Client: Which surface of the target does this nanobody cover?

Consultant: It covers a patchwork of loops, strands and helix on the transcriptional activator HlyU from Oxalobacteraceae, using its three CDR loops and some framework. The structures and outcomes we discuss are all predictions, with no affinity measurements behind them.

Client: Here are the sequences, numbered sequentially rather than by an antibody scheme.

Target: MPIKYVDFYEVNYTAERLRGCKLWGAYVAIYAPSPNPMHRVNLVKKRRVSADHQFTTEADAMAEAGEAAVKLVERRQRRYVFHP

Starting binder: QVQLVESGGGSVQAGGSLRLSCAASGSTSSIYLMGWFRQAPGKEREGVAALLPKYGGTYYANSVKGRFTVSLDNAKNTVYLQMNSLKPEDTALYYCAAMFLYPLDGGEYDDVDYWGQGTQVTVSA

This is the structural model for those sequences.
């Protein structure tokens, strides 16, 4: 499963075949760093993203998953307030 | 509730070294991760180095591995970033951050993060 790191968030992204057709969906999960790979710190459980689109190739679904994952991390980061 | 104060930024020629400090105060005992991020003009913010205070694990961006070292002084609740062999591309505003984790039902966690105001690092050719 391809992994990308954004601001220390571990972002897993993948493409999976959709049921009953030859099209692909994009999926994302987000984890915080963990010292134990057997006990992952799950911030966003694996879910389908960009669900309004079905992709004809695995590669296109994979590229969309990667882009959507970055946006999800950026959206979480807007919860911060800087204190002067 | 945590306050983070960065220090140690400045200007240096390529090949030089700097050491950044991030002093944490307030409710520091439950911090899950402390780390350094940076943002150069016109670029997205990126993670640089982090550690897990309770577990001792460290993490680095590929671009800084072997040159930067993150460390913790528990007695002072202070995280350091030792930056060696600095390059012009390391020029950025460097931020300290602290992450708290809270377990949710269903095996997920919510995160709450605190950020410092940043300290400038400038590396001239």
């Amino acid at each position: 499963m391809p992994i990308k790191y954004v601001d220390f968030y571990e972002v897993n992204y993948t493409a999976e075949r959709l049921r009953g057709c030859k099209l692909w969906g994009a999926y994302v999960a987000i984890y915080a760093p963990s010292p134990n790979p057997m006990h992952r710190v799950n911030l966003v459980k694996k879910r389908r993203v960009s669900a309004d689109h079905q992709f004809t190739t695995e590669a296109d679904a994979m590229a969309e998953a990667g882009e959507a994952a970055v946006k999800l991390v950026e959206r979480r980061q807007r919860r911060y307030v800087f204190h002067p | 509730q945590v306050q983070l104060v960065e220090s140690g930024g400045g200007s240096v020629q390529a090949g030089g070294s700097l050491r950044l400090s991030c002093a944490a105060s307030g409710s520091t005992s439950s911090i899950y991760l402390m780390g350094w991020f940076r943002q150069a003009p016109g670029k997205e913010r990126e993670g640089v180095a982090a550690l897990l205070p309770k577990y001792g694990g460290t993490y680095y961006a590929n671009s800084v591995k072997g040159r930067f070292t993150v460390s913790l002084d528990n007695a002072k609740n202070t995280v350091y970033l030792q930056m060696n062999s600095l390059k012009p591309e390391d020029t950025a505003l460097y931020y300290c951050a602290a992450m708290f984790l809270y377990p949710l039902d269903g095996g997920e966690y919510d995160d709450v993060d605190y950020w410092g105001q940043g300290t400038q690092v400038t590396v001239s050719a």

What does the binder substitution Tyr32Arg do to binding?

Consultant: Negative, by prediction. In CDR1, Tyr32 rests against the target's Pro33 and hydrogen-bonds to its backbone. With arginine no reliable pose emerges, perhaps because a flexible, charged chain cannot replace a ring lying against proline.

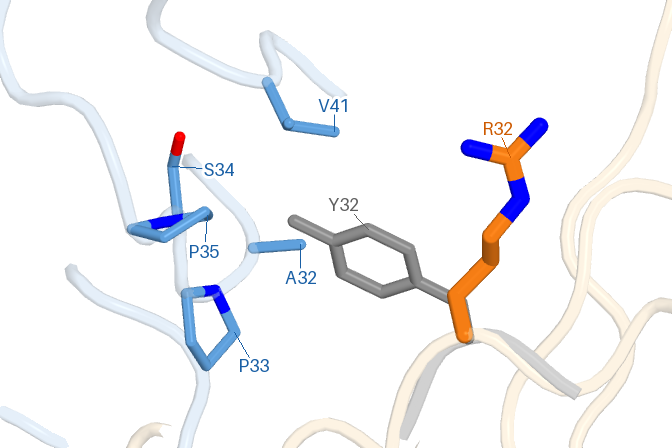
Tyr32Arg laid onto the earlier pose near target Pro33, with the old side chain gray, the new one orange and target residues blue. The close-ups each come from a single predicted structure, whose polar contacts are dashed; some don't hold up in repeat predictions, and the text doesn't count them.

Client: My colleague thinks Asp113Tyr, in CDR3, binds more poorly than the starting design. Is that true?

Consultant: No, it is predicted to bind far more strongly and becomes the current lead. The aspartate hydrogen-bonds to the target's Tyr9 and Tyr80. Tyrosine keeps the Tyr9 bond, adds one to Gln77 and packs against both, so the gain plausibly comes from a ring that buries more surface while still offering a polar tip.

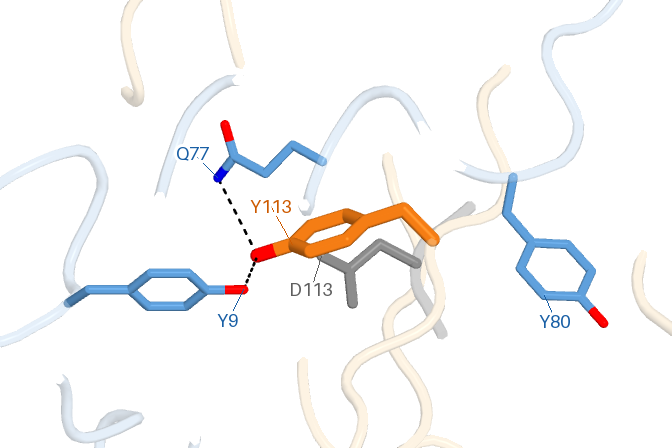
Asp113Tyr with target Tyr9, Gln77 and Tyr80.

Client: Do Leu101Asn, Asp110Glu, Asp111His and Val112Thr together compromise recognition?

Consultant: Yes, severely, in the prediction. In the current lead, these CDR3 residues supply nonpolar contacts with the target's Val41 and Tyr80 and salt bridges to its Arg76 and Arg79. The variant has no dependable pose, and no single substitution can be blamed.

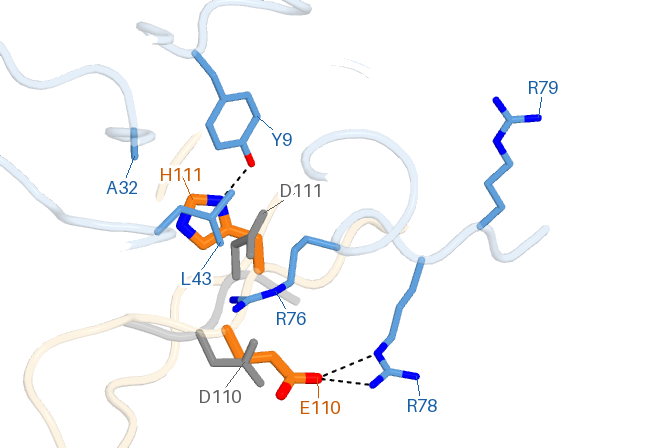
Asp111His and Asp110Glu with target Tyr9, Leu43, Arg76 and Arg79.

Client: What is the effect of Leu33Met, Met99Tyr, Asp110Gln and Tyr114Phe?

Consultant: Strongly negative, as modelled. Met33 retains contact with the target's Pro33 and Tyr99 gains packing on its Tyr9, while Phe114 makes no lasting contact. Neutral Gln110 gives up the salt bridges to the target's Arg76 and Arg79, a likely cost, though this trial does not isolate it.

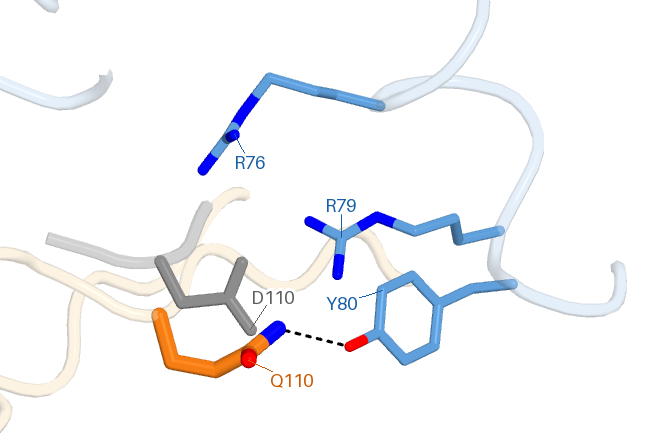
Asp110Gln with target Arg76, Arg79 and Tyr80.

Client: My colleague expects Tyr59Phe, in CDR2, to weaken binding. Do you agree?

Consultant: No, predicted binding is comparable, and the current lead stays. Removing the hydroxyl removes a hydrogen bond to the backbone of the target's Ser34, but the ring still lies against its Phe8 and Pro33. That bond seems dispensable.

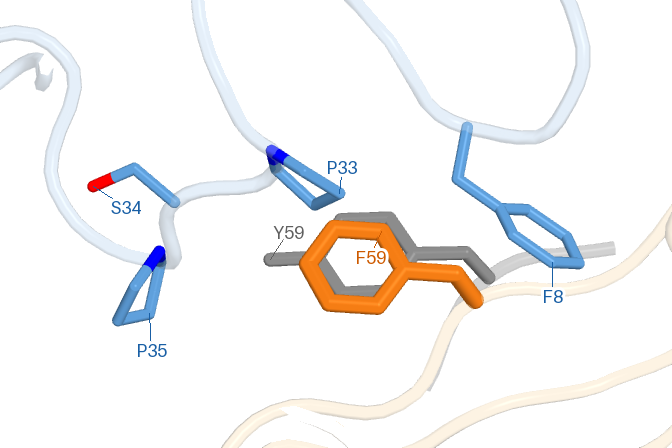
Tyr59Phe with target Phe8, Pro33 and Ser34.

Client: Does combining Gly57Thr, Tyr59Phe, Leu104Ala and Tyr109Phe compromise recognition?

Consultant: No, predicted recognition improves, and all four carry forward into the current lead. Thr57 reaches the target's Pro35, where glycine has no stable contact. Phe109 preserves the tyrosine's packing on target Val41 and its backbone bonds to Asn42 and Arg76, while binder position 104 stays out of steady contact. The added CDR2 packing may help, but the credit belongs to the set.

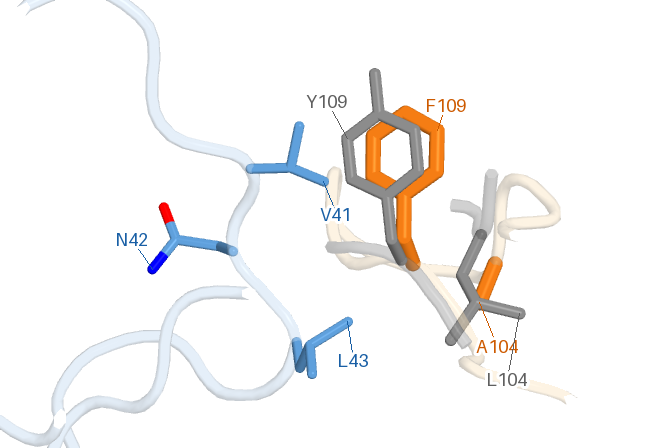
Tyr109Phe and Leu104Ala with target Val41, Asn42 and Leu43.

Client: How do Leu52Lys, Gly107Asn, Asp111Ser and Tyr113Arg affect binding?

Consultant: Very negatively, by prediction, with no trustworthy pose. The substitutions replace a leucine lying along the target's Pro33 to Pro35, an acid paired with its arginines and the ring against its Tyr9. Adding positive charge near an arginine-rich helix may also hurt, but these effects cannot be separated.

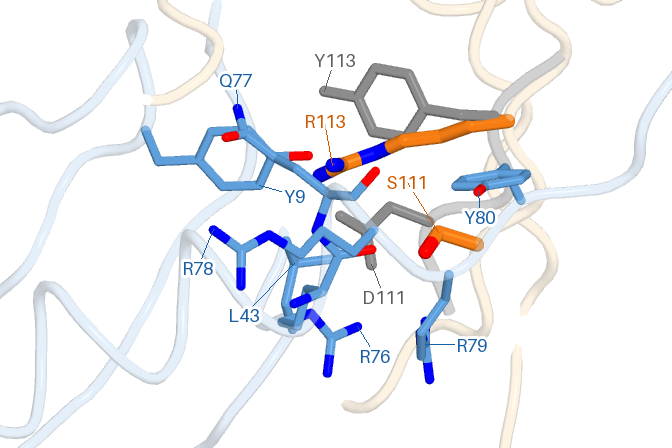
Asp111Ser and Tyr113Arg laid onto the earlier pose near target Tyr9, Arg76, Gln77 and Arg79.

Client: Is my colleague right that Leu52Asp binds more poorly than the current lead?

Consultant: Yes, its computed binding is much weaker. In CDR2, Leu52 covers the target's Pro33, Ser34 and Pro35, whereas aspartate only grazes Pro35. Proline rings offer nonpolar surface, which probably suits leucine far better than a short, charged group that prefers water.

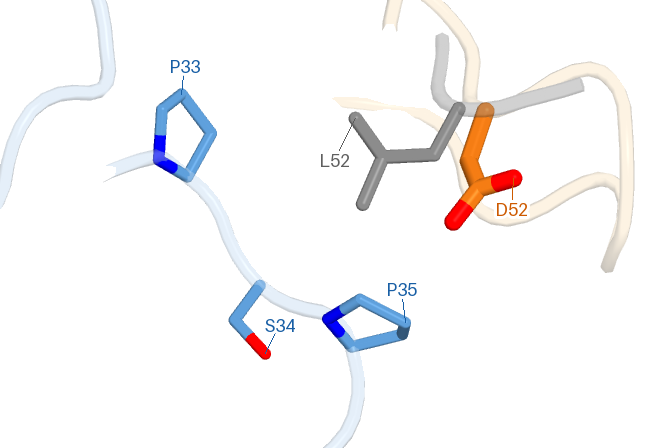
Leu52Asp with target Pro33, Ser34 and Pro35.

Client: Does Asp111Thr compromise recognition?

Consultant: Yes, the prediction is poorer. Asp111 hydrogen-bonds to the target's Tyr9, packs against Tyr9 and Leu43, and forms salt bridges with Arg76 and Arg79. Threonine keeps only the Leu43 contact and adds a bond to the Arg76 backbone, which apparently does not make up the difference.

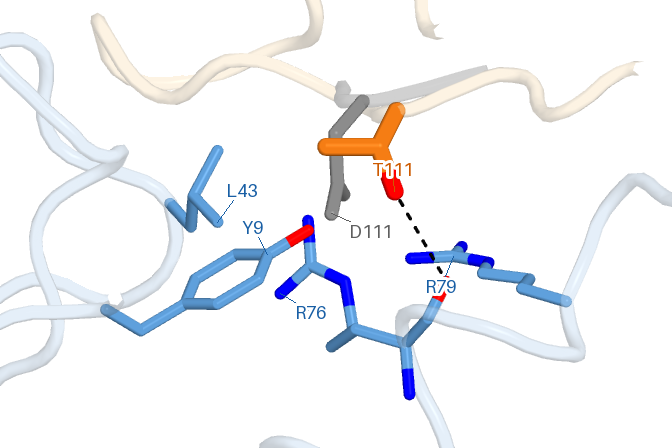
Asp111Thr with target Tyr9, Leu43, Arg76 and Arg79.

Client: What is the effect of Glu108Asp?

Consultant: Negative, as computed. Glu108, in CDR3, stretches along the target's Leu43, Val44 and Lys45 and hydrogen-bonds to the Lys45 backbone. Aspartate merely packs against Lys45. The charge is unchanged, so reach appears to matter.

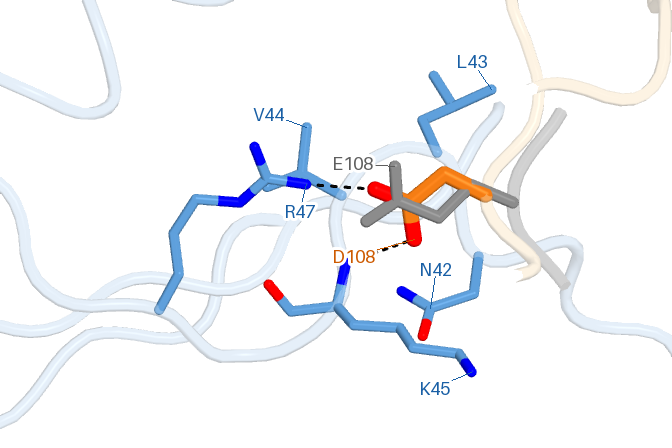
Glu108Asp with target Leu43, Val44 and Lys45.

Client: My colleague suspects that Phe59Tyr, Phe109Tyr, Asp111Pro and Val112Ile together bind more poorly. Your opinion?

Consultant: The prediction agrees with your colleague. Tyr59 regains its bond to the target's Ser34, but Tyr109 lacks the backbone bond to Arg76, Pro111 forms no salt bridges and Ile112 only brushes Arg78. The binder's Leu33 and Leu52 also lose packing on the target's proline loop. Which substitution is responsible remains open.

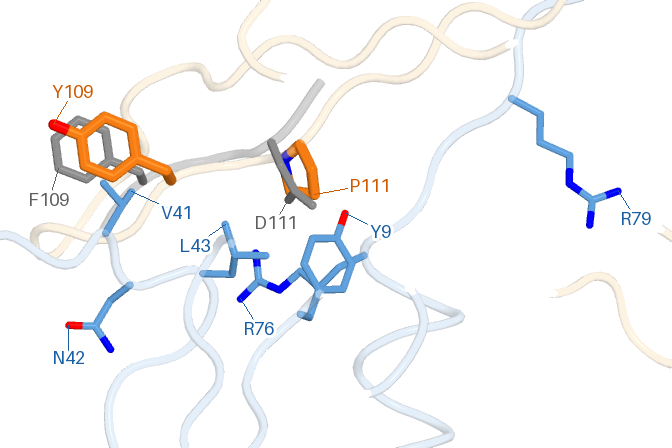
Asp111Pro and Phe109Tyr with target Val41, Leu43, Arg76 and Arg79.

Client: Does Asp111Glu compromise recognition?

Consultant: No, modelled recognition is about the same, so the current lead stands. Glutamate keeps the contacts with the target's Tyr9 and Leu43 and the salt bridge to Arg76. It loses the bridge to Arg79 but packs against Arg76, seemingly an even trade.

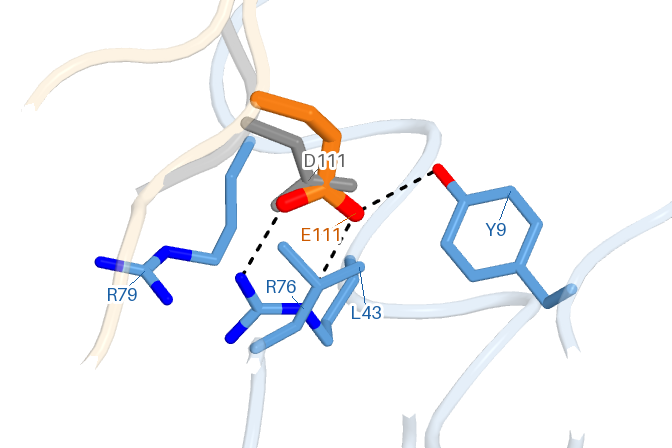
Asp111Glu with target Tyr9, Leu43, Arg76 and Arg79.

Client: What does Leu33Ile, in CDR1, do to binding?

Consultant: The predicted effect is negative. Both side chains touch the target's Pro33, but with isoleucine the binder's Leu52 loses its own contact there. Branching closer to the backbone may disturb how these residues fit around the proline.

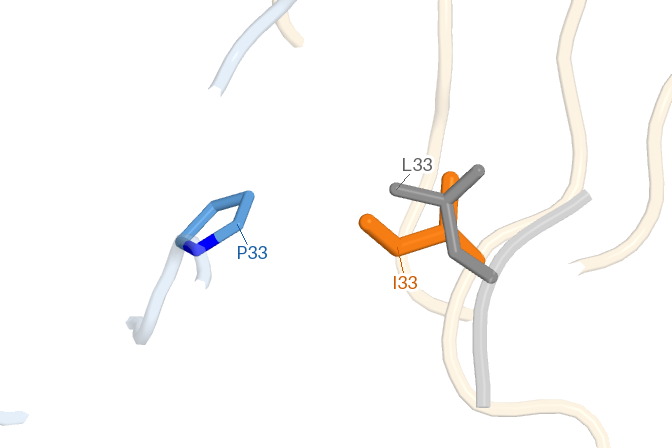
Leu33Ile with target Pro33.

Client: My colleague thinks Asp111Pro alone binds more poorly than the current lead. Is that so?

Consultant: No, it is predicted to bind more strongly and becomes the current lead. Proline gives up the aspartate's salt bridges and Tyr9 contacts on the target, keeping just Leu43. Nearby, the binder's Asp110 gains packing on target Tyr80, and its Tyr113 gains a backbone bond with Phe82.

Glutamate makes those gains too without improving, and threonine loses the salt bridges and fares worse, so contacts alone do not explain this. Proline may stiffen CDR3 in a favorable shape.

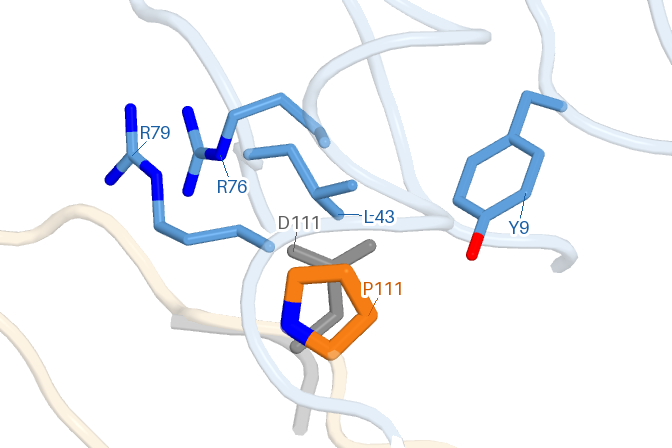
Asp111Pro with target Tyr9, Leu43, Arg76 and Arg79.

Client: Do Phe59Tyr, Asp105Gly, Phe109Tyr and Val112Ile together compromise recognition?

Consultant: Yes, greatly, by prediction. Binder position 105 has no steady contact either way. Ile112 loses valine's packing on the target's Tyr80 and Phe82, Tyr109 lacks the Arg76 backbone bond, and the binder's Leu33 and Leu52 again lose contacts with the proline loop. Phe59Tyr, Phe109Tyr and Val112Ile also accompany proline in the earlier losing combination, so suspicion falls on that trio without singling out a member.

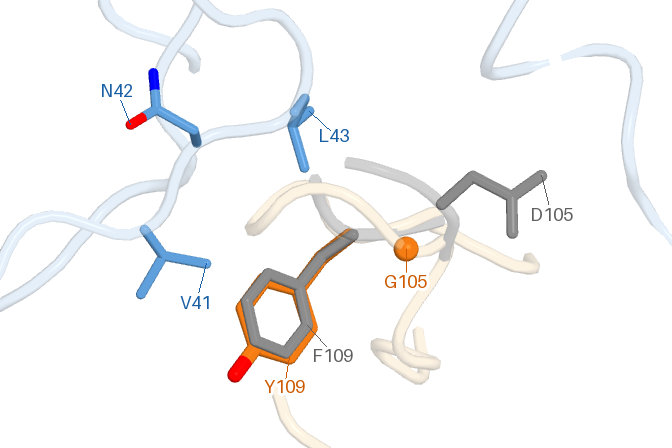
Phe109Tyr and Asp105Gly with target Val41, Asn42 and Leu43.

Client: What is the effect of Tyr32Arg, Phe59Pro, Phe109His and Tyr114Ile?

Consultant: Strongly negative, as computed, with no convincing pose. The replaced aromatic rings rest on the target's Pro33, Phe8, Val41 and Phe82. Tyr32Arg already unsettles the pose by itself, so this says little about the others individually.

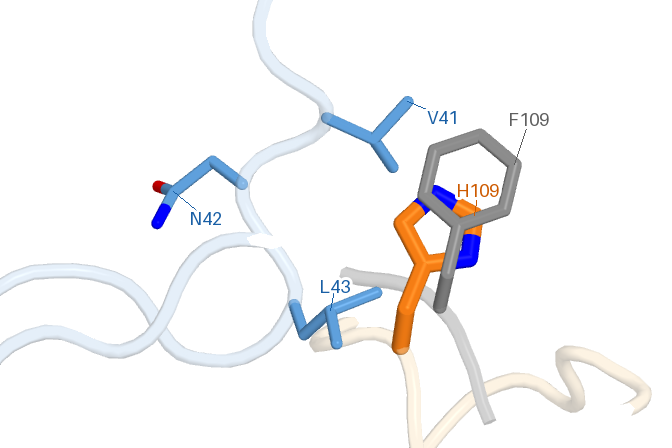
Phe109His with target Val41, Asn42 and Leu43.

Client: Which design is best overall?

Consultant: The one carrying Gly57Thr, Tyr59Phe, Leu104Ala, Tyr109Phe, Asp111Pro and Asp113Tyr. It is predicted to bind far better than the starting design, although its modelled interface is only moderately certain.

Final binder: QVQLVESGGGSVQAGGSLRLSCAASGSTSSIYLMGWFRQAPGKEREGVAALLPKYGTTFYANSVKGRFTVSLDNAKNTVYLQMNSLKPEDTALYYCAAMFLYPADGGEFDPVYYWGQGTQVTVSA

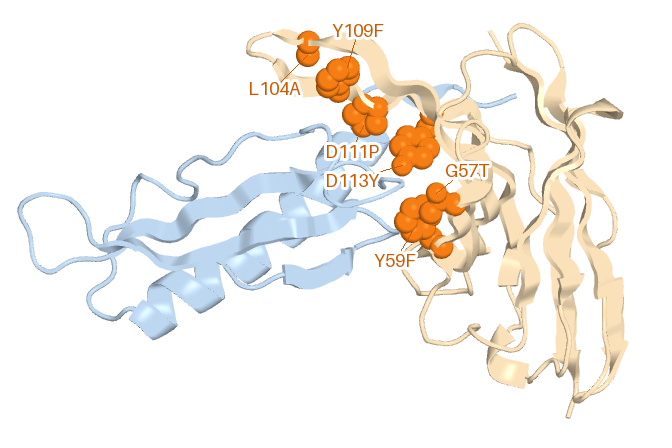
The final complex, with the target pale blue, the binder pale orange and the side chains that differ from the start as orange spheres.

Client: So what does this target want from a binder?

Consultant: The predictions favor aromatic and nonpolar cover for the target's Pro33 to Pro35 loop, supplied by the binder's Tyr32, Leu33, Leu52 and a ring at 59. In CDR3, single substitutions support tyrosine at 113 against target Tyr9 and Gln77, proline at 111 against Leu43, and the reach of glutamate at 108 toward Lys45. Less directly, the models favor keeping the binder's Asp110 opposite target Arg76 and Arg79, Phe109 on Val41, and Val112 against Tyr80 and Phe82.

They disfavor arginine at binder position 32, aspartate at 52 or 108, isoleucine at 33, threonine at 111, and the combination of tyrosines at 59 and 109 with isoleucine at 112.